Researcher: The target is a GIY-YIG domain-containing protein from Bacillales. Its site combines helices and loops, with many basic side chains around an aromatic and aliphatic patch.

The target sequence is: MINIEIPKRSLSIPVSEIHKVSSDSGVYFMRDSNGEIVYIGESLNLKKRLTKHMAGKSSTTKRFYHMFHSIDVLYCDRKDRKIYELYAINLFNPIGNVDGNESVSKVELKKRREDWIRSL

The starting minibinder, 69 residues long, is: DEILQSLISNLKTQVADAPDNKAAQEVFSKLEKTNNIFLKTKSKKVRRPLKDKMKELAIKILDALDASQ

Backbone model:
Amino acid sequence: MINIEIPKRSLSIPVSEIHKVSSDSGVYFMRDSNGEIVYIGESLNLKKRLTKHMAGKSSTTKRFYHMFHSIDVLYCDRKDRKIYELYAINLFNPIGNVDGNESVSKVELKKRREDWIRSL
Amino acid sequence: DEILQSLISNLKTQVADAPDNKAAQEVFSKLEKTNNIFLKTKSKKVRRPLKDKMKELAIKILDALDASQ
Repeated sequence: MINIEIPKRSLSIPVSEIHKVSSDSGVYFMRDSNGEIVYIGESLNLKKRLTKHMAGKSSTTKRFYHMFHSIDVLYCDRKDRKIYELYAINLFNPIGNVDGNESVSKVELKKRREDWIRSL
Repeated sequence: DEILQSLISNLKTQVADAPDNKAAQEVFSKLEKTNNIFLKTKSKKVRRPLKDKMKELAIKILDALDASQ
């Protein structure tokens, strides 16, 4: 296992407080209402990227972004963001970061989305 | 109910962006009709089964959209 230390998160907020995120570069961790990390991403402009996700306009999350309850943000140098994102995805294996269209991961994501909708 | 209404609004956009997906369009038409009744109804006895139906229709729409990939 690769043993890289991810820095302490810079900001942790509910999705309703996205306006508090700056337009800086870094990594973000989307959590569901149980606190589980369900999607990890990076951006050169975190405010813009997170706003797009929560408006349902990101192709990578538009089928499940409604599940996002809170966001952790790690502001970091632009050269580091993709390294931290890749490491964090490998470490946490979030159900929304589907590599290669694994049918098992899609089945689990679909079931969790169903459970969330039914809980409304 | 605000979250469910936000979901329905977003599903309208996603269905509109998939004009070839007839299954999703048919289910969304049912969802819209159900939501119109829900929004006009004050009785909790009547609203609860309508809300449950809307949730199941929303799940079906997402399934239909996923299947058309």

How do they meet?

Modeller: Every structure and change in binding discussed here is computed, with none measured experimentally. Binder helix 1 lies along target Lys62, Arg63, Tyr65 and His66 and reaches Trp116, Ile117 and Leu120. Helix 3 faces target Arg63 and the stretch from Lys110 to Leu120. Mutations are always in the binder, and each variant is compared with its parent, the best design so far.

Researcher: Take p.Asn10Ala, p.Gln14Asn, p.Ser29Ala and p.Leu62Phe. Asn10 touches target Tyr65 and His66, Gln14 hydrogen-bonds to Lys62 and Arg63, and Leu62 meets Arg63 and Arg113. Ser29, in helix 2, has no stable partner. What happens?

Modeller: The combination is predicted to be damaging. Phe62 adds target His66 and Ile117, but Ala10 loses His66 and Asn14 stops packing against Lys62. Binder Leu4 also leaves target Leu120, and Asp63 loses its salt bridge to Arg113.

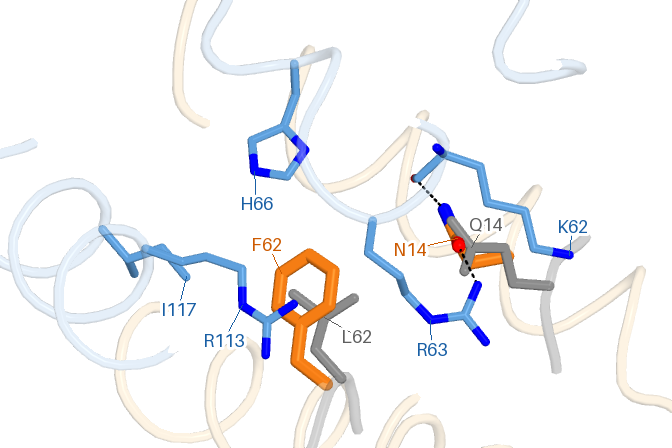
p.Leu62Phe and p.Gln14Asn near target Lys62, Arg63, His66, Arg113 and Ile117, with old side chains gray, new ones orange and target residues blue. Dashes in these pictures mark polar contacts in a single prediction; the description keeps to bonds found in a majority of the models.

Researcher: What about just p.Asn10Ala and p.Gln14Asn, facing that same target stretch from Lys62 to His66?

Modeller: This pair is also predicted to be damaging. The same contacts disappear, so those losses do not require Phe62. Shortening both side chains may loosen helix 1 in this parent.

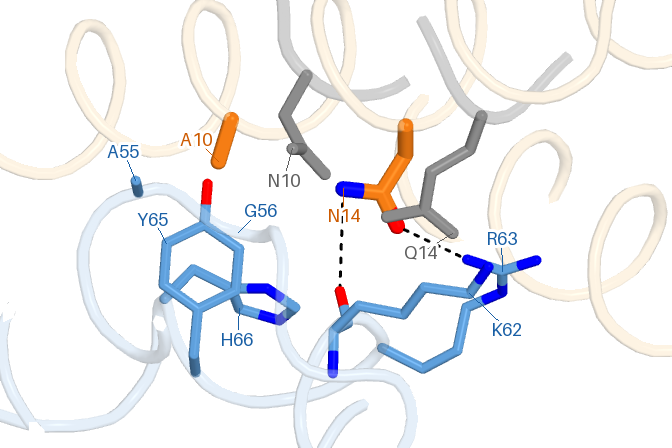
p.Asn10Ala and p.Gln14Asn beside target Lys62, Arg63, Tyr65 and His66.

Researcher: Suppose p.Gln14Asn comes with p.Ile3Pro, p.Ala23Glu and p.Lys44Pro. Ile3 rests against target Trp116 and Leu120, while Ala23 and Lys44 make no lasting contact.

Modeller: That variant is predicted to be advantageous and becomes the parent. Pro3 only grazes target Leu120, but Asn14 hydrogen-bonds to Tyr65 and His66, binder Leu7 gains Trp116, and binder Asp17 pairs with target Lys57. Proline can suit the start of a helix, though no single mutation can be credited.

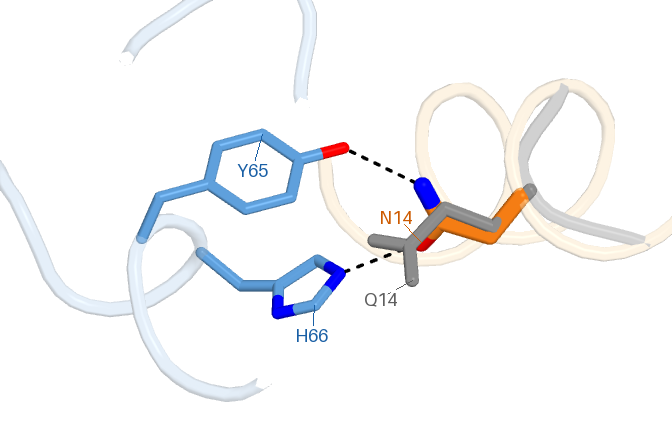
p.Gln14Asn with target Tyr65 and His66, the old binder laid onto the new pose.

Researcher: In helix 3, Lys55 hydrogen-bonds to the target backbone at Arg118 and Leu120, Glu56 pairs with Arg118, Leu65 touches Arg63, and Asp66 bridges to Arg63, Lys110 and Arg113. How do p.Lys55Met, p.Glu56Ile, p.Leu65Ala and p.Asp66Asn fare?

Modeller: They are predicted to be severely damaging. The binder cannot be placed reliably, so its new contacts are unknown. Removing acids that face basic residues, along with lysine's hydrogen-bonding amine, is a plausible cause.

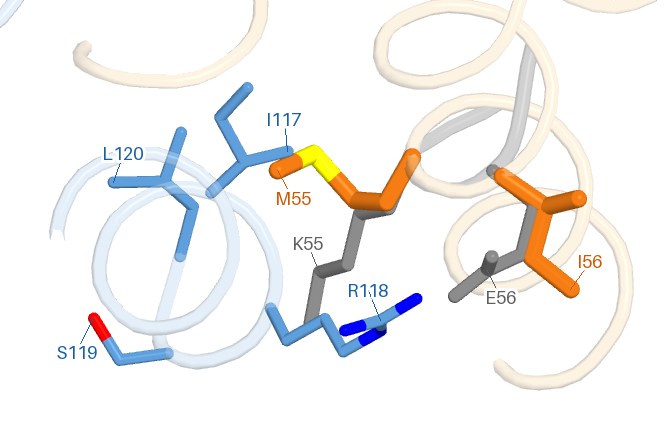
p.Lys55Met and p.Glu56Ile near target Ile117, Arg118 and Leu120, the variant laid onto the parent's pose.

Researcher: And p.Ser6Arg with p.Asn10Ala? Ser6 has no regular partner, and Asn10 lies against target Tyr65 and His66.

Modeller: These are predicted to be advantageous, and both are carried forward. Arg6 hydrogen-bonds to the backbone of target Phe68, Ala10 keeps Tyr65, and Asn14 trades His66 for Lys62 and Arg63. Arginine's reach probably supplies a new anchor. Ala10 and Asn14 were unfavorable together earlier, so their value seems to depend on the surrounding sequence.

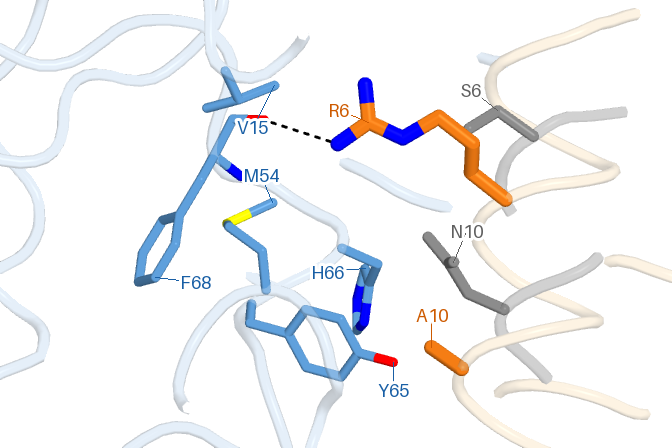
p.Asn10Ala and p.Ser6Arg beside target Tyr65, His66 and Phe68.

Researcher: Leu7 sits among target His66, Trp116 and Ile117, and Ala58 brushes Ile117. What do p.Leu7Glu and p.Ala58Leu do?

Modeller: Their predicted effect is strongly damaging. Glu7 hydrogen-bonds to target His66 but loses Ile117, which Leu58 now contacts. Binder Leu4 and Lys51 both leave target Leu120. Putting a charge in a greasy patch likely costs more than the hydrogen bond repays.

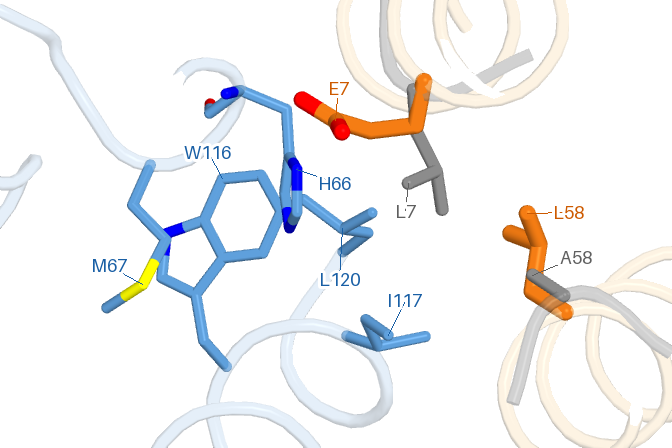
p.Leu7Glu and p.Ala58Leu among target His66, Trp116, Ile117 and Leu120.

Researcher: Consider p.Leu4Tyr and p.Asp66Ala. Leu4 touches target Leu120, and Asp66 pairs with Arg63, Lys110 and Arg113.

Modeller: This variant is predicted to be highly damaging, and no dependable binding arrangement emerges. Alanine cannot form aspartate's salt bridges, which may explain it, although the bulkier Tyr4 could contribute.

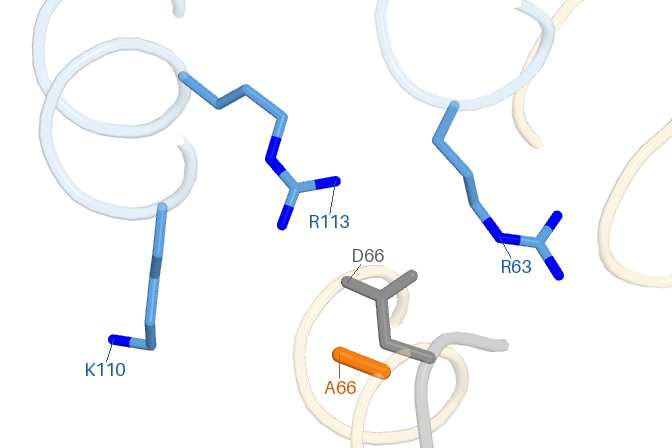
p.Asp66Ala with target Arg63, Lys110 and Arg113.

Researcher: What of p.Arg6Met and p.Thr13Asp? Arg6 bonds to the backbone of target Phe68, while Thr13 skims Ala55, Gly56 and Tyr65.

Modeller: Together they are predicted to be damaging. Neither new residue holds a contact, Ala10 loses target Tyr65, and Asn14 switches from Lys62 and Arg63 to Tyr65 and His66. Methionine's side chain cannot donate a hydrogen bond, so helix 1 may lose an anchor.

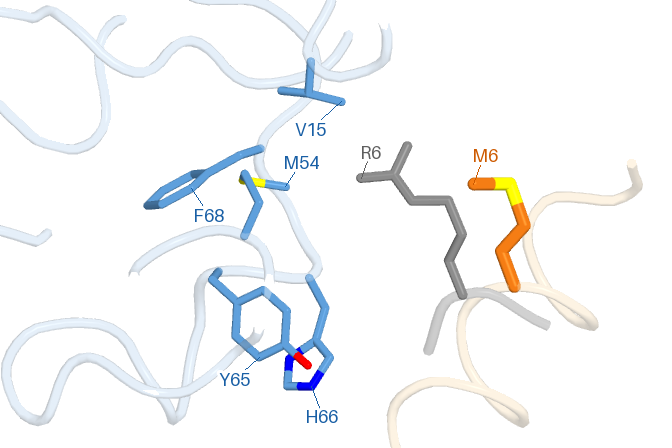
p.Arg6Met near target Tyr65, His66 and Phe68.

Researcher: Another variant has p.Thr13Lys, p.Ala16Gly, p.Arg47Lys and p.Leu62Phe. Thr13 touches the target lightly, Ala16 and Arg47 lack stable partners, and Leu62 leans on target Arg113.

Modeller: It is predicted to be very damaging. Phe62 adds target Ile117, but the binder shifts, separating its Leu4, Arg6 and Leu7 from target Leu120, Phe68 and His66, respectively. Lys13 finds no partner. Glycine may weaken helix 1, and lysine may suit this basic surface poorly.

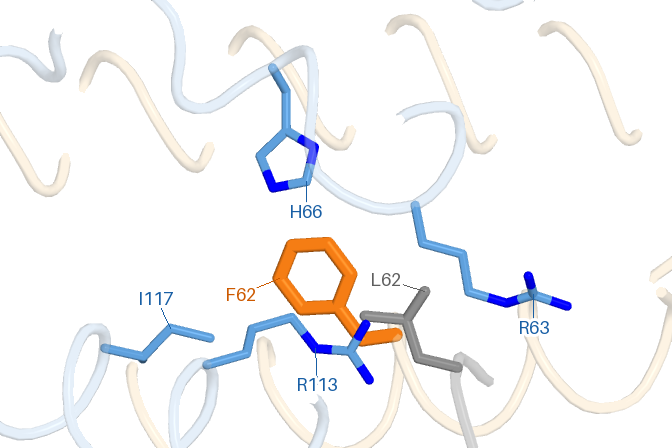
p.Leu62Phe beside target Arg63, His66, Arg113 and Ile117.

Researcher: Ala10 contacts target Tyr65, and Asn14 bonds to Lys62 and Arg63. How about p.Ala10Ser with p.Asn14Gln?

Modeller: The pair is predicted to be strongly damaging. Ser10 moves to target His66, Gln14 loses the Lys62 backbone bond, and binder Leu7 leaves Trp116. The longer amide may no longer fit the way this parent sits.

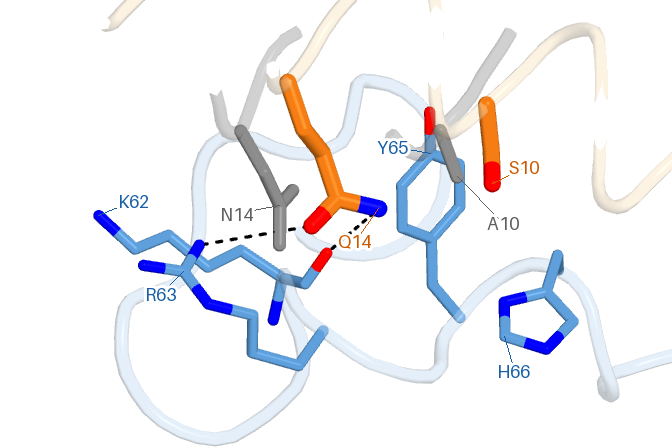
p.Asn14Gln and p.Ala10Ser with target Lys62, Arg63, Tyr65 and His66.

Researcher: What if p.Leu4Tyr and p.Leu7Asn replace the leucines covering target Leu120, His66, Trp116 and Ile117?

Modeller: That is predicted to be severely damaging. Tyr4 retains target Leu120, while Asn7 hydrogen-bonds to His66 but gives up Trp116 and Ile117. Binder Arg6 also loses its backbone bond. As with glutamate, a polar residue at position 7 seems a poor substitute for hydrophobic packing.

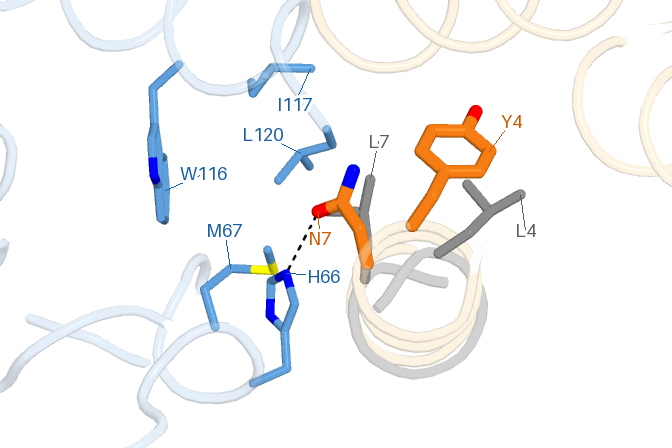
p.Leu7Asn and p.Leu4Tyr near target His66, Trp116, Ile117 and Leu120.

Researcher: And p.Leu7Phe with p.Asp66His, changing the leucine on that patch and the acid at target Arg63, Lys110 and Arg113?

Modeller: A highly damaging result is predicted, with no trustworthy placement of the binder. Histidine lacks the negative charge, and phenylalanine may crowd the patch, but their effects cannot be separated.

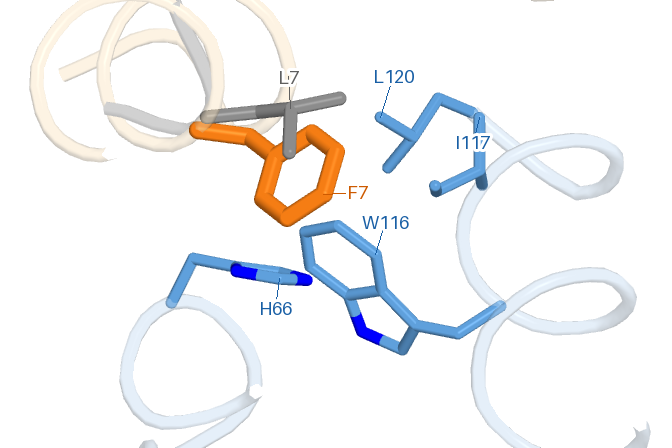
p.Leu7Phe among target His66, Trp116 and Ile117, the variant laid onto the parent's pose.

Researcher: Pro3 rests on target Trp116 in this parent, and Ala10 on Tyr65. What follows from p.Pro3Leu and p.Ala10Ser?

Modeller: They are predicted to be damaging. Leu3 contacts target Leu120 instead, and Ser10 keeps Tyr65 while hydrogen-bonding to His66. Target Lys110 swaps binder Asp66 for Asp63. The added hydrogen bond apparently fails to offset the rearrangement.

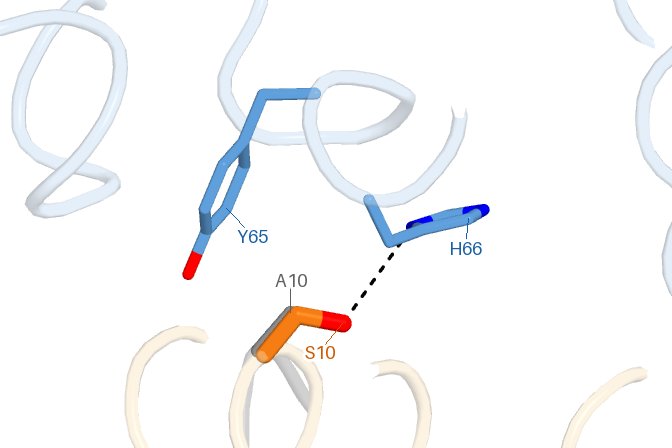
p.Ala10Ser beside target Tyr65 and His66.

Researcher: Take p.Ile59Trp and p.Leu65Glu. Ile59 nestles against target Glu114, Ile117 and Arg118, and Leu65 against Arg63.

Modeller: These are predicted to be very damaging. The complex is too uncertain to assign contacts. Tryptophan may be too large to fit against the target helix, though Glu65 could share the responsibility.

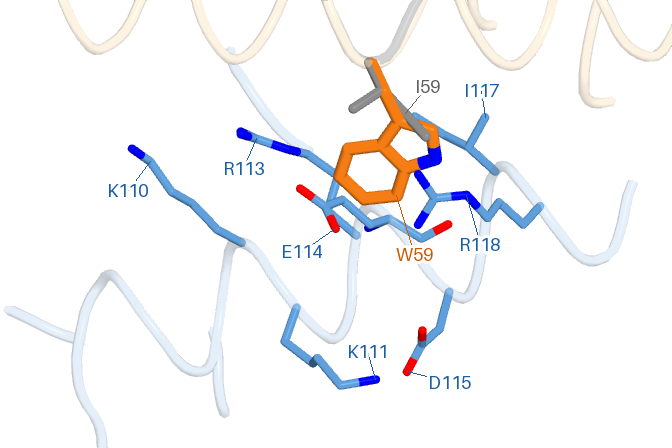
p.Ile59Trp near target Glu114, Ile117 and Arg118, the variant laid onto the parent's pose.

Researcher: How does p.Pro3Leu combine with p.Asn14Gln, altering the partners of target Trp116, Lys62 and Arg63?

Modeller: The prediction is strongly damaging. Leu3 again moves to target Leu120. Gln14 keeps the hydrogen bonds, yet binder Arg6 loses Phe68 and Leu7 loses Trp116. Both variants restoring glutamine lose that Trp116 contact, suggesting that its extra length disturbs packing further along helix 1.

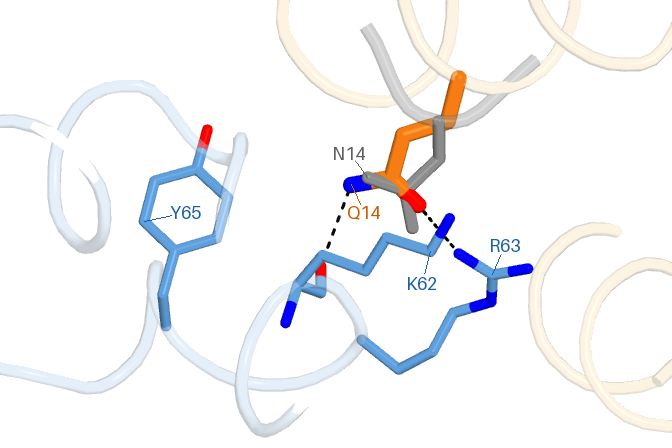
p.Asn14Gln with target Lys62, Arg63 and Tyr65.

Researcher: What about p.Ala58Ser and p.Asp66Glu? Ala58 just reaches target Ile117, and Asp66 engages Arg63, Lys110 and Arg113.

Modeller: This variant is predicted to be severely damaging. Ser58 has no lasting contact, and Glu66 pairs only with target Arg113. Since the charge is unchanged, the acid's geometry probably matters, although a polar Ser58 may also hurt.

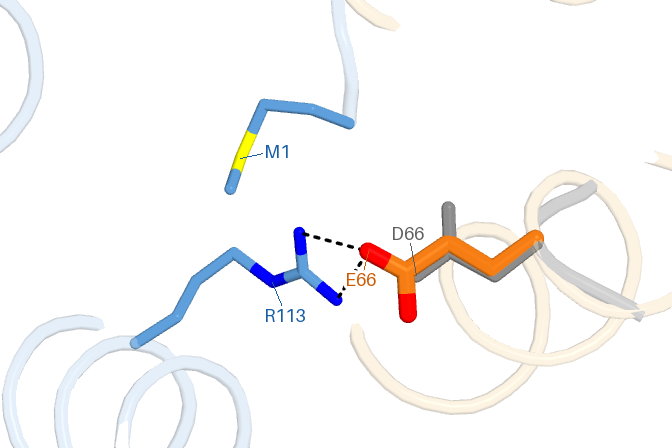
p.Asp66Glu with target Met1 and Arg113, the old binder laid onto the new pose.

Researcher: Consider p.Thr13Val and p.Leu62Phe. Thr13 skims target Ala55, Gly56 and Tyr65, and Leu62 touches Arg113.

Modeller: The pair is predicted to be advantageous and gives the new parent. Val13 settles on target Gly56, while Phe62 spans Arg63, His66, Arg113 and Ile117. Binder Asp17 gains a salt bridge to target Lys62, though Asp66 loses Lys110. The ring plausibly links both parts of the site, but its presence in earlier damaging variants suggests that any benefit depends on the accompanying mutations.

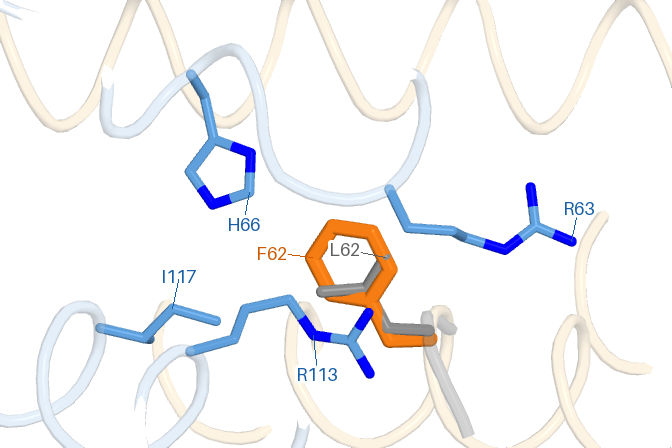
p.Leu62Phe among target Arg63, His66, Arg113 and Ile117.

Researcher: Pro3 still contacts target Trp116, and Ser9 grazes Tyr65. What do p.Pro3Phe and p.Ser9Val bring?

Modeller: They are predicted to be highly damaging. Phe3 touches both target Trp116 and Leu120, while Val9 has no stable partner. The contacts do not explain so large a setback.

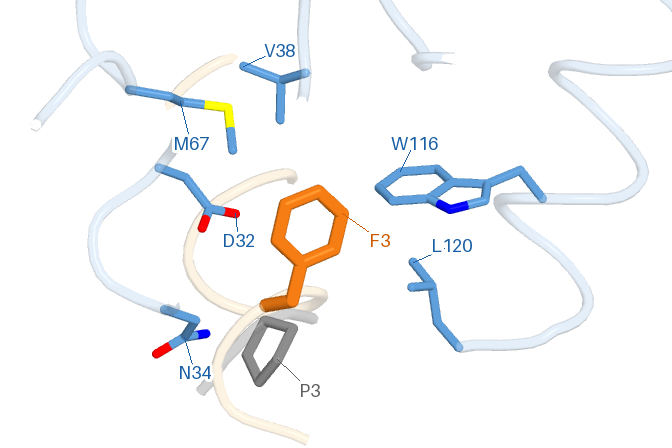
p.Pro3Phe near target Trp116 and Leu120, the old binder laid onto the new pose.

Researcher: And p.Arg6Glu, p.Ser9Gly, p.Ala10Ile and p.Lys51Gln? Arg6 bonds to target Phe68, Ser9 brushes Tyr65, Ala10 meets Tyr65 and His66, and Lys51 lies on Leu120.

Modeller: The set is predicted to be very damaging. Glu6 and Gly9 hold no contacts, Ile10 keeps only target His66, and Gln51 scarcely reaches Leu120. Binder Pro3, Leu4 and Leu7 each lose packing too. A missing anchor, a flexible glycine and extra bulk at position 10 could all unsettle helix 1.

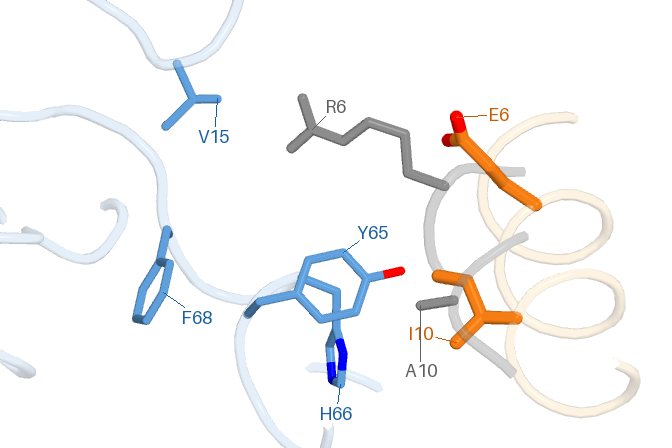
p.Ala10Ile and p.Arg6Glu beside target Val15, Tyr65, His66 and Phe68.

Researcher: Which design is best overall?

Modeller: It carries p.Ile3Pro, p.Ser6Arg, p.Asn10Ala, p.Thr13Val, p.Gln14Asn, p.Ala23Glu, p.Lys44Pro and p.Leu62Phe. Together these are predicted to be strongly advantageous over the start, and the interface is modelled with confidence.

Its sequence is: DEPLQRLISALKVNVADAPDNKEAQEVFSKLEKTNNIFLKTKSPKVRRPLKDKMKELAIKIFDALDASQ

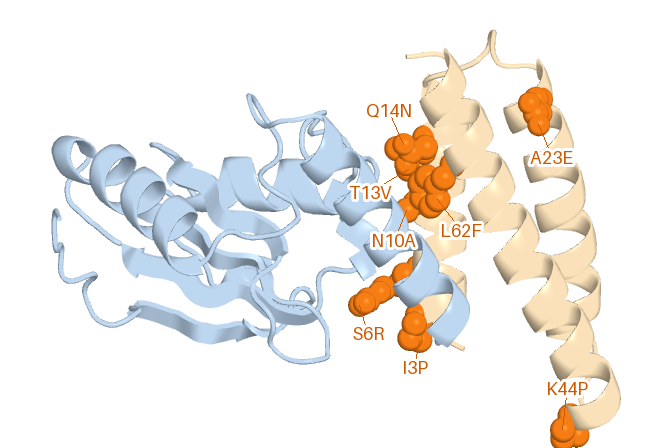
The whole final complex, with the target pale blue, the binder pale orange and side chains that differ from the start as orange spheres.

Researcher: What does this target want from a binder?

Modeller: The predictions favor a hydrophobic core with well-placed polar groups around it. On helix 1, that means leucine at position 7 against target His66, Trp116 and Ile117, supported by Pro3 and Leu4. Arginine at 6 reaches the target's Phe68 backbone, small alanine at 10 fits against Tyr65, valine at 13 covers Gly56, and the short amide of Asn14 bonds to Lys62 and Arg63.

On helix 3, they favor Lys55 bonding to the target's terminal backbone, Ile59 and aromatic Phe62 around target Ile117, and aspartate at 66 facing target Arg63 and Arg113. Every variant replacing binder Leu7 or Asp66 is predicted to be strongly damaging, even with a similar side chain.

The predictions also argue against large residues at binder positions 3 and 59, charge at 13, serine or isoleucine at 10, glycine within helix 1, and restoring glutamine at 14. Because the mutations come in groups, these preferences are inferences, best supported in the combinations described.